# Substitutions in a minibinder against a Mycobacteriaceae polyketide cyclase

The binder covered a largely hydrophobic target loop, the face of a neighbouring helix, and a polar edge offering backbone hydrogen bonds. This surface belonged to a Mycobacteriaceae protein of the polyketide cyclase / dehydrase and lipid transport family.

Target sequence: MILLERSFAYTPLHVWGVMVDPDLWSLHTTGFRPEVGCEYRITHPAILGTRLLGTGDCTVVAADPGELLSVELVGAVREGDPARWTISHRLTAEDAATTLTTYLEGVDINDHSEKVLMRIVAESTARSAHLLGERLAKSPNANRAAPHSEQKNTPELR

Starting 66-residue minibinder: SREEEFKKISEEFDERYEELQEKLEEVKEKVKENGGEGKEELDEVWDEVLDFNLEQLDFIERFRNQ

Co-folded model of the target and the binder:
């Protein structure tokens, strides 16, 4: 299930470098590194209407710089089998831009509580992608992909 | 303080969470007991649940971005 598709006017490696900053995401994270096998924890509010208690144990299952970040999440639940899904962020170079595609696997779209979960994750993802765009514009490396500007010692505008 | 404001608003969300969770379970049980009658009321409660979760997400992100 594709949650988001958005383009940025920066290279895939530049997008990757900002994307893997744990401060980008709205969830509290402890111990994240963009390395396969990294185990870390997230904390979020309990999502009303779902079994989720507010913590998730995450494992990075793919970490290919400028290409793919995939994380398997096992959510703490009140009862029954743990909630398990995989969120993936794929970067694709297209001309002078990079397209981010975020998709979710392991969700039952026929279950009303899982629809609620999917809507919340999609909205959180969209907000994080907006913040990603803002941080890309403020990055020290932001001028690498876009402008042909040269620094002038004096302004000449009249 | 910012910490005191966050705690107060979080407690308000916790109270609303408990109230709406009880409402959801009550309406689910009513529909089950009535052979599926009352699905419109259940759909409305599911909409309230989604709106609550989105509002809470918005609150958390505002505090992270300040």
């Amino acid at each position: 299930m594709i949650l988001l598709e958005r383009s940025f006017a920066y290279t895939p490696l530049h997008v990757w470098g900002v994307m893997v900053d744990p401060d980008l995401w709205s969830l509290h994270t402890t111990g994240f590194r963009p390395e396969v096998g990294c185990e870390y924890r997230i904390t979020h509010p309990a999502i009303l209407g779902t079994r989720l208690l507010g913590t998730g144990d995450c494992t990075v299952v793919a970490a290919d710089p400028g290409e793919l970040l995939s994380v398997e999440l096992v959510g703490a639940v009140r009862e029954g089998d743990p909630a398990r899904w995989t969120i993936s962020h794929r970067l694709t170079a297209e001309d002078a831009a990079t397209t981010l595609t975020t998709y979710l696997e392991g969700v039952d779209i026929n279950d009303h509580s899982e629809k609620v979960l999917m809507r919340i994750v999609a909205e959180s993802t969209a907000r994080s992608a907006h913040l990603l765009g803002e941080r890309l514009a403020k990055s020290p490396n932001a001028n690498r992909a876009a402008p042909h500007s040269e620094q002038k010692n004096t302004p000449e505008l009249r | 303080s910012r910490e005191e404001e966050f705690k107060k608003i979080s407690e308000e969300f916790d109270e609303r969470y408990e109230e709406l969770q009880e409402k959801l379970e009550e309406v689910k049980e009513k529909v089950k007991e009535n052979g599926g009658e009352g699905k419109e009321e259940l759909d409305e409660v599911w909409d309230e649940v989604l709106d609550f979760n989105l509002e809470q997400l918005d609150f958390i992100e505002r505090f992270r971005n300040q």

The binder's second helix made most of the contacts, and its first helped enclose Leu48 of the target loop. All structures were computed, and every effect on binding was a judgement drawn from a predicted interface, not a measurement. Each round modified the current lead, initially the starting design, and its substitutions were discarded unless stated otherwise.

## Along the binder's second helix

Round 1 introduced Val49Tyr/Arg64Tyr/Asn65Val. Val49 had touched target Leu48, Arg64 had hydrogen-bonded to the backbone of target Asp23 and Trp25, and Asn65 had no steady partner. With these substitutions, predicted binding weakened sharply. No reliable pose emerged to show why.

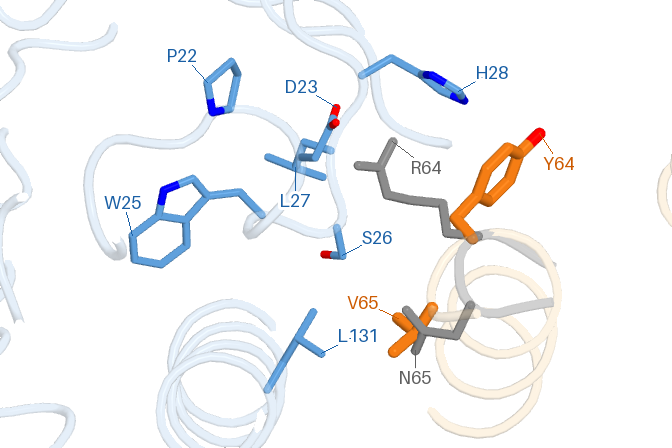
Arg64Tyr/Asn65Val overlaid on the earlier pose near target Asp23 and Trp25, with old side chains gray, new ones orange and target residues blue. Throughout, dashed lines are the polar contacts of just the one model drawn; the description keeps to bonds found in a majority of the models.

Round 2 tested Asn53Trp/Leu57Thr/Asp58Gln/Ile60Glu. Asn53 had hydrogen-bonded to the target's Leu48 backbone, Leu57 and Asp58 had met target Arg127, and Ile60 had covered target Pro45. With these in place, modelled binding fell steeply. The binder's placement became uncertain, perhaps because polar anchors and hydrophobic packing were removed together.

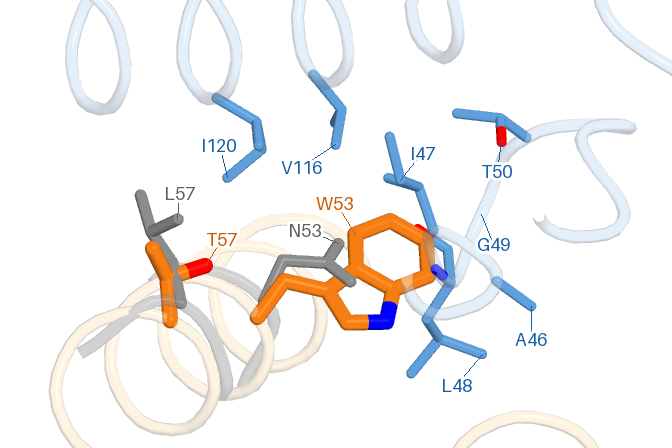
Asn53Trp/Leu57Thr overlaid on the earlier pose near target Ile47, Leu48 and Ile120.

Round 3 made Leu57Phe/Asp58Lys/Glu61Asp. Leu57 had rested on target Glu123, Ser124 and Arg127, both acids had formed salt bridges with Arg127, and Glu61 had also hydrogen-bonded to target Ser26. The variant showed improved predicted binding and became the current lead. Phe57 lay against target His44, Pro45, Ile47 and Ile120, Asp61 kept its salt bridge, and Lys58 only grazed target Glu123. An aromatic ring spanning loop and helix may have outweighed the losses, which included binder Tyr17's hydrogen bond to target Arg78, but its contribution was not isolated.

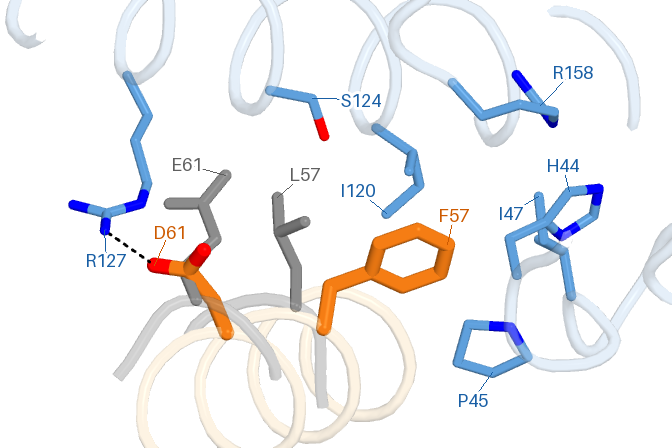
Leu57Phe/Glu61Asp with target Pro45, Ile47, Ile120 and Arg127.

## Around the target's Leu48 loop

Round 4 combined Tyr17Met/Gln21Tyr/Val49Tyr/Leu54Tyr. The first three positions had surrounded target Leu48, while Leu54 had met target Ile120 and Glu123. The variant's computed grip was far looser than before. It had no dependable pose, and crowding around Leu48 was one possible cause.

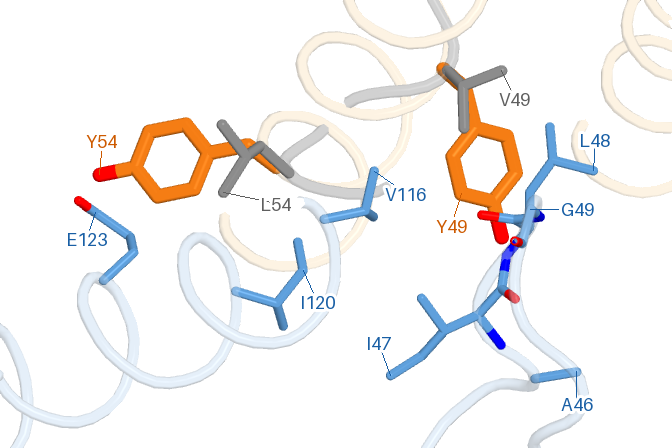
Val49Tyr/Leu54Tyr overlaid on the earlier pose near target Leu48 and Ile120.

Round 5 tried Tyr17Met/Leu20Lys/Val49Tyr/Phe57Gln, replacing three partners of target Leu48 and the ring beside target Pro45. With these changes, predicted binding weakened greatly. The complex was poorly defined, plausibly because lysine and glutamine suited these hydrophobic sites badly.

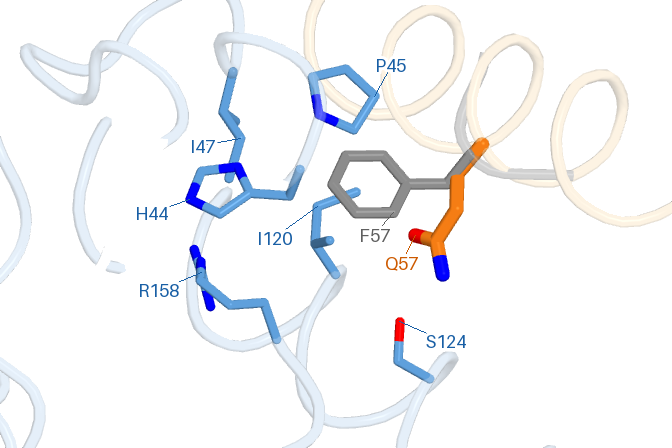
Phe57Gln overlaid on the earlier pose near target Pro45 and Ile47.

Round 6 introduced Val49Phe/Leu50Gln/Phe57Asn/Asn65Leu. Val49 and Phe57 had contacted the target loop, Leu50 had met target Val116 and Arg119, and Asn65 had brushed target Arg127. With these in place, expected binding fell sharply. No trustworthy contacts could be read, though losing two hydrophobic side chains may have contributed.

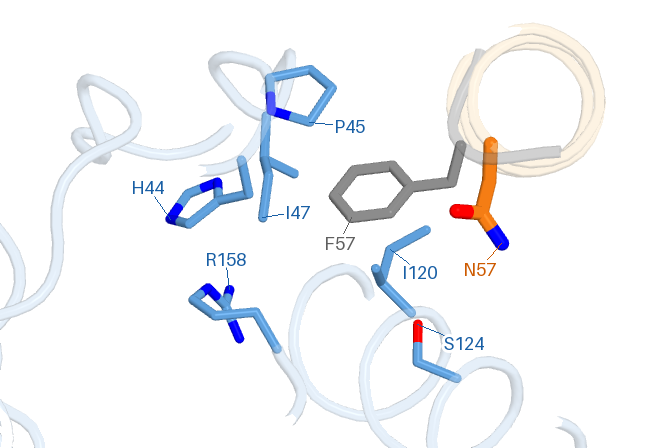
Phe57Asn overlaid on the earlier pose near target Pro45 and Ile120.

Round 7 tested Leu20Val/Leu50Phe/Phe52Leu/Asn65Leu. Leu20 and Phe52 had flanked target Leu48, while Leu50 and, faintly, Asn65 had touched the target helix. The variant showed greatly reduced binding in the prediction and could not be placed reliably. All the replacements were hydrophobic, suggesting that shape mattered too.

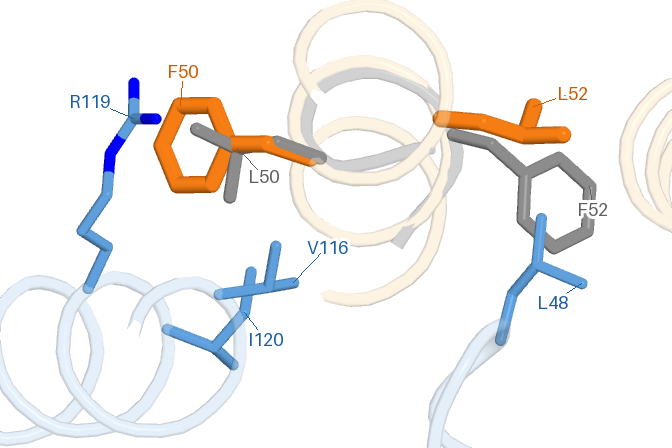
Leu50Phe/Phe52Leu with target Leu48, Val116 and Arg119.

## The target helix and adjoining loops

Round 8 made Trp46Thr/Phe52Ile. Trp46 had covered target Gly49, His112, Ser113 and Val116, and Phe52 had met target Leu48. The variant's modelled grip was much looser. Its position was unresolved, but threonine probably could not cover the surface that tryptophan had.

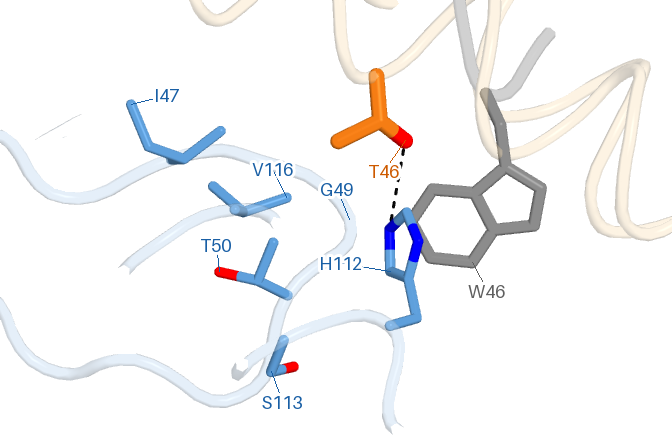
Trp46Thr with target Gly49, His112 and Val116.

Round 9 paired Leu54Phe/Ile60Val. Leu54 had contacted target Ile120 and Glu123, and Ile60 had only skimmed target Pro45 in the current lead. With this pair, predicted binding improved, and both substitutions were carried forward. Phe54 additionally reached target Arg119, and the smaller Val60 settled against Pro45. A closer fit at either site could have explained the gain. Binder Tyr17 also regained its hydrogen bond to target Arg78.

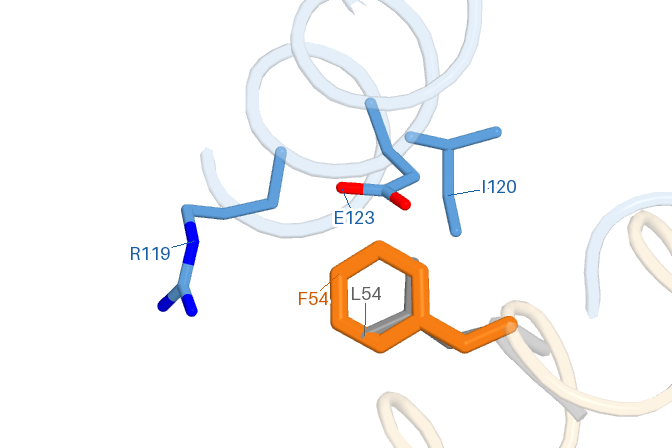
Leu54Phe with target Arg119, Ile120 and Glu123.

Round 10 tried Gln21Arg/Val49Ala/Leu50Gln/Asp61Glu. Gln21 and Val49 had touched target Leu48, Leu50 had met target Val116 and Arg119, and Asp61 had paired with target Arg127. With these in place, computed binding fell steeply. Arg21 and Ala49 still touched Leu48, Gln50 hydrogen-bonded to the Val116 backbone, and Glu61 kept the salt bridge while bonding to target Ser124. Binder Trp46 lost contact with target Ser113. The added hydrogen bonds may not have offset thinner hydrophobic packing.

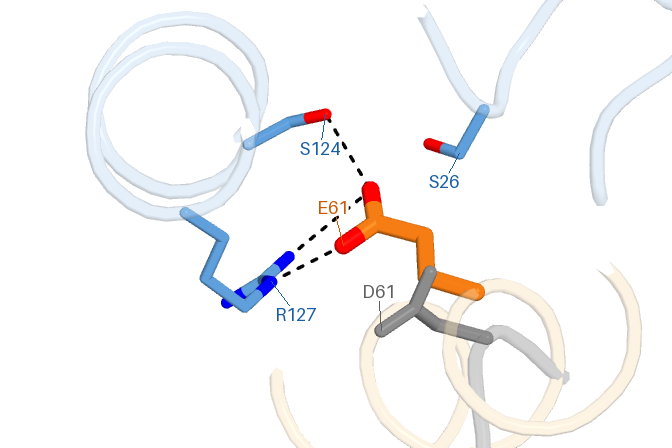
Asp61Glu with target Ser26, Ser124 and Arg127.

Round 11 introduced Asn53Val/Gln56Phe/Arg64Lys. Asn53 had bonded to the target backbone at Leu48, and Arg64 at Ser26 and Leu27, while Gln56 had touched target Pro45. The variant showed much reduced predicted binding. No credible pose remained, possibly because valine's side chain could not hydrogen-bond and lysine could not reproduce arginine's bonding geometry.

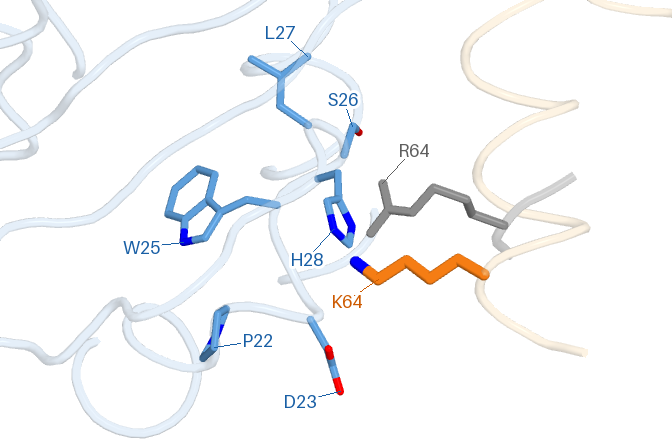
Arg64Lys with target Ser26, Leu27 and His28.

Round 12 tested Trp46Gln/Lys58Tyr/Val60Met. Trp46 had spanned the target patch from Gly49 to Val116, Lys58 had grazed target Glu123 and Arg127, and Val60 had met target Pro45. The variant's expected grip was far looser. Its placement was uncertain, with loss of the tryptophan again a plausible factor.

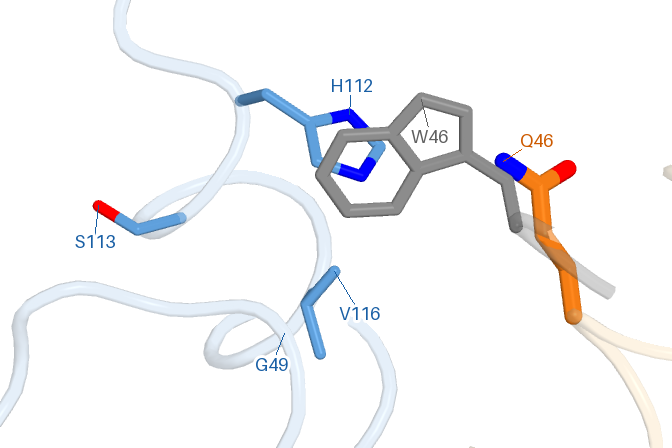
Trp46Gln with target His112, Ser113 and Val116.

## The loop's margins and Arg127

Round 13 made Val49Phe/Asp61Ala, replacing partners of target Leu48 and Arg127, respectively. With this pair, modelled binding weakened sharply. Without a reliable structure, crowding at the loop could not be distinguished from loss of the salt bridge.

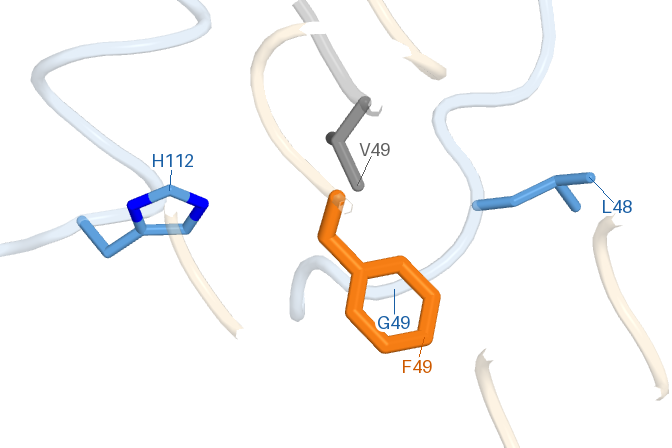
Val49Phe with target Leu48, Gly49 and His112.

Round 14 combined Tyr17Phe/Phe54Leu/Phe59Ala. Tyr17 had touched target Ala46 and Leu48 and bonded to Arg78, Phe54 had lain on the target helix, and Phe59 had no steady partner. With these in place, predicted binding stayed about level, and the current lead was retained. Phe17 kept the packing without the hydrogen bond, Leu54 no longer reached target Arg119, and binder Arg64 shifted a backbone bond from target Ser26 to Thr43. Neither the hydroxyl at 17 nor the ring at 54 seemed essential, although opposing effects could have cancelled.

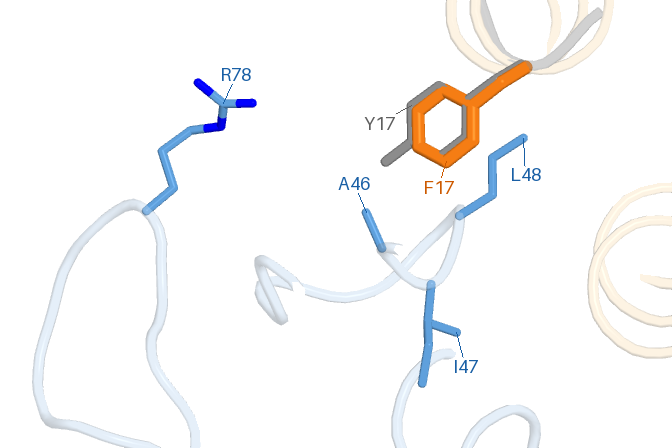
Tyr17Phe with target Ala46, Leu48 and Arg78.

Round 15 tried Gln21Trp/Trp46Thr/Asn53Phe. Gln21 had touched target Leu48, Trp46 had covered the patch around target His112, and Asn53 had bonded to the loop backbone. The variant showed greatly reduced computed binding. No pose was well supported, as with earlier replacements of Trp46 or Asn53.

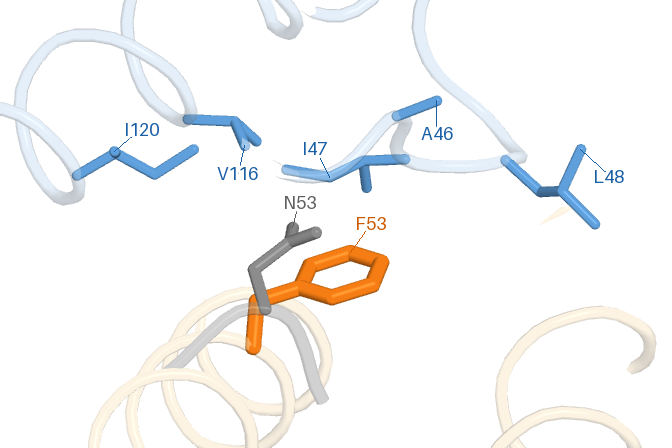
Asn53Phe with target Ile47, Leu48 and Ile120.

Round 16 paired Gln21Trp/Leu50Phe. Gln21 had met target Leu48, and Leu50 target Val116 and Arg119. The variant's predicted grip was much looser. Trp21 still touched Leu48, while Phe50 exchanged Val116 for target Ile120. These modest shifts did not explain so large a loss.

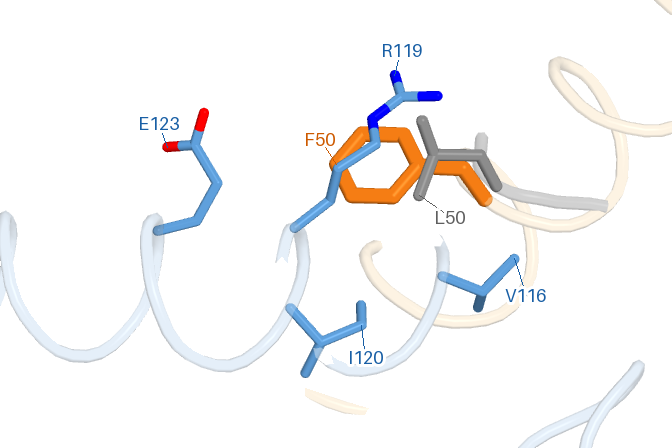
Leu50Phe with target Val116, Arg119 and Ile120.

Round 17 introduced Tyr17Phe/Phe52Trp/Asn53Phe/Val60Tyr. The first three positions had contacted target Leu48, and Val60 had met target Pro45. With these substitutions, expected binding weakened greatly. The arrangement was indeterminate, perhaps reflecting added bulk and loss of Asn53's hydrogen bond.

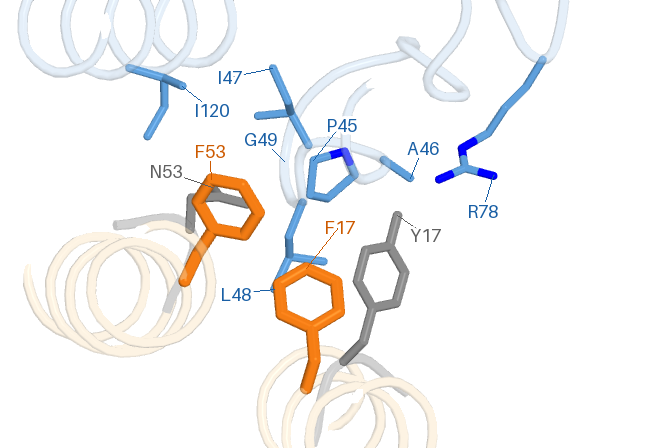
Tyr17Phe/Asn53Phe overlaid on the earlier pose near target Leu48 and Arg78.

Round 18 tested Leu50Phe/Asp61Trp. Leu50 had touched target Val116 and Arg119, and Asp61 had paired with target Arg127. With both in place, modelled binding fell. Phe50 again traded Val116 for target Ile120, and Trp61 lay across target Ser26, Glu123, Ser124 and Arg127. Binder Phe54 lost Arg119, and Arg64 lost its bond to Ser26. The broader packing apparently did not compensate for these changes and the missing salt bridge.

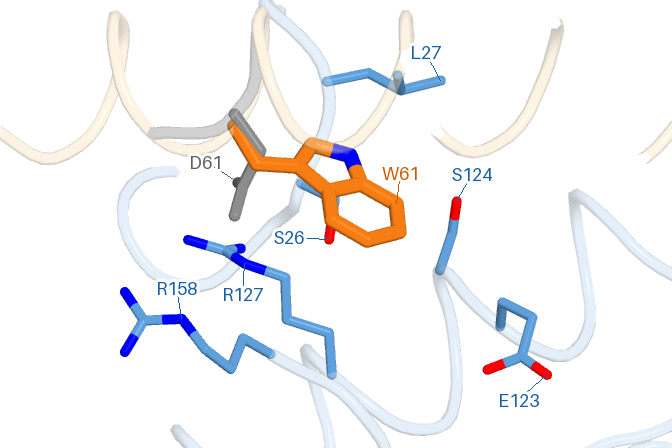
Asp61Trp with target Ser26, Ser124 and Arg127.

Round 19 made Tyr17Phe/Glu29Ala/Arg62Asp/Asn65Arg. Only Tyr17 had steady partners, target Ala46, Leu48 and Arg78. The variant showed improved predicted binding and became the current lead. Phe17 lost the Arg78 bond but gained target Ile47, Asp62 formed a salt bridge with target Arg127, and Arg65 bonded to the backbone of target Asp23, Leu24 and Trp25. Ala29 made no lasting contact. The new polar links may have outweighed both the closeness of binder Lys58 and Arg65 to the positive Arg127 and small packing losses at binder Gln21 and Trp46, though no substitution was tested alone.

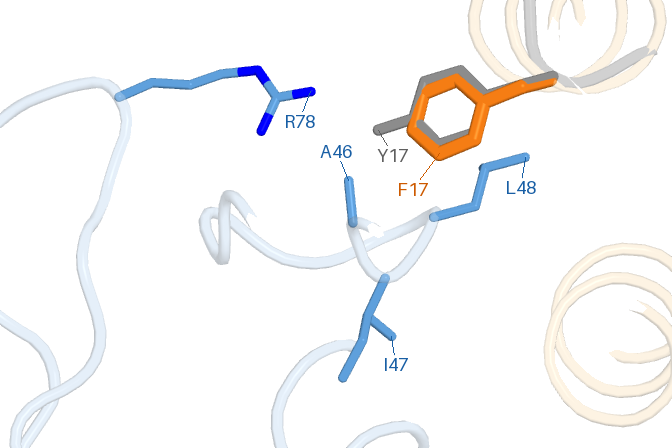
Tyr17Phe with target Ala46, Ile47, Leu48 and Arg78.

## The whole interface

The best design came from round 19 and was predicted to bind far better than the start, with a confidently modelled interface. It carried Tyr17Phe/Glu29Ala/Leu54Phe/Leu57Phe/Asp58Lys/Ile60Val/Glu61Asp/Arg62Asp/Asn65Arg.

Final sequence: SREEEFKKISEEFDERFEELQEKLEEVKAKVKENGGEGKEELDEVWDEVLDFNFEQFKFVDDFRRQ

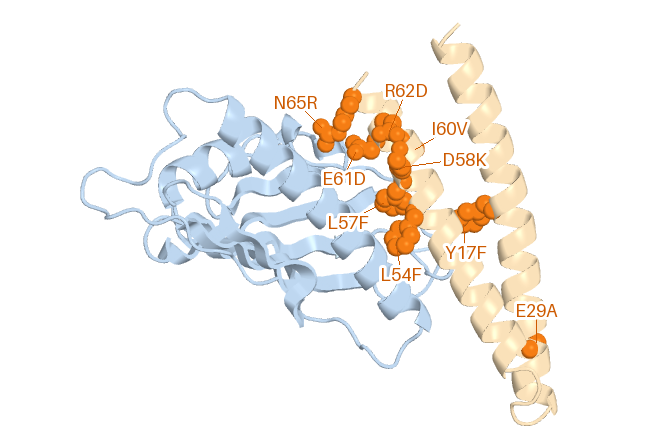
The final complex, with the target pale blue, the binder pale orange and side chains differing from the start as orange spheres.

The predictions favored a hydrophobic enclosure for target Leu48, built from an aromatic at binder position 17 with Leu20, Val49 and Phe52, while Asn53 bonded to the loop backbone. They also favored binder Trp46, Leu50 and phenylalanine or leucine at 54 along the target helix, Phe57 between helix and loop, and a compact Val60 beside target Pro45. At the polar edge, they preferred aspartates at binder positions 61 and 62 facing target Arg127, and arginines at 64 and 65 reaching the target backbone.

The predictions disfavored variants with aromatics at binder positions 21, 49 or 50, polar residues at 50 or 57, no acid at 61, or any tested replacement of Trp46 or Asn53. Because substitutions always came in groups, each of these preferences remained an inference.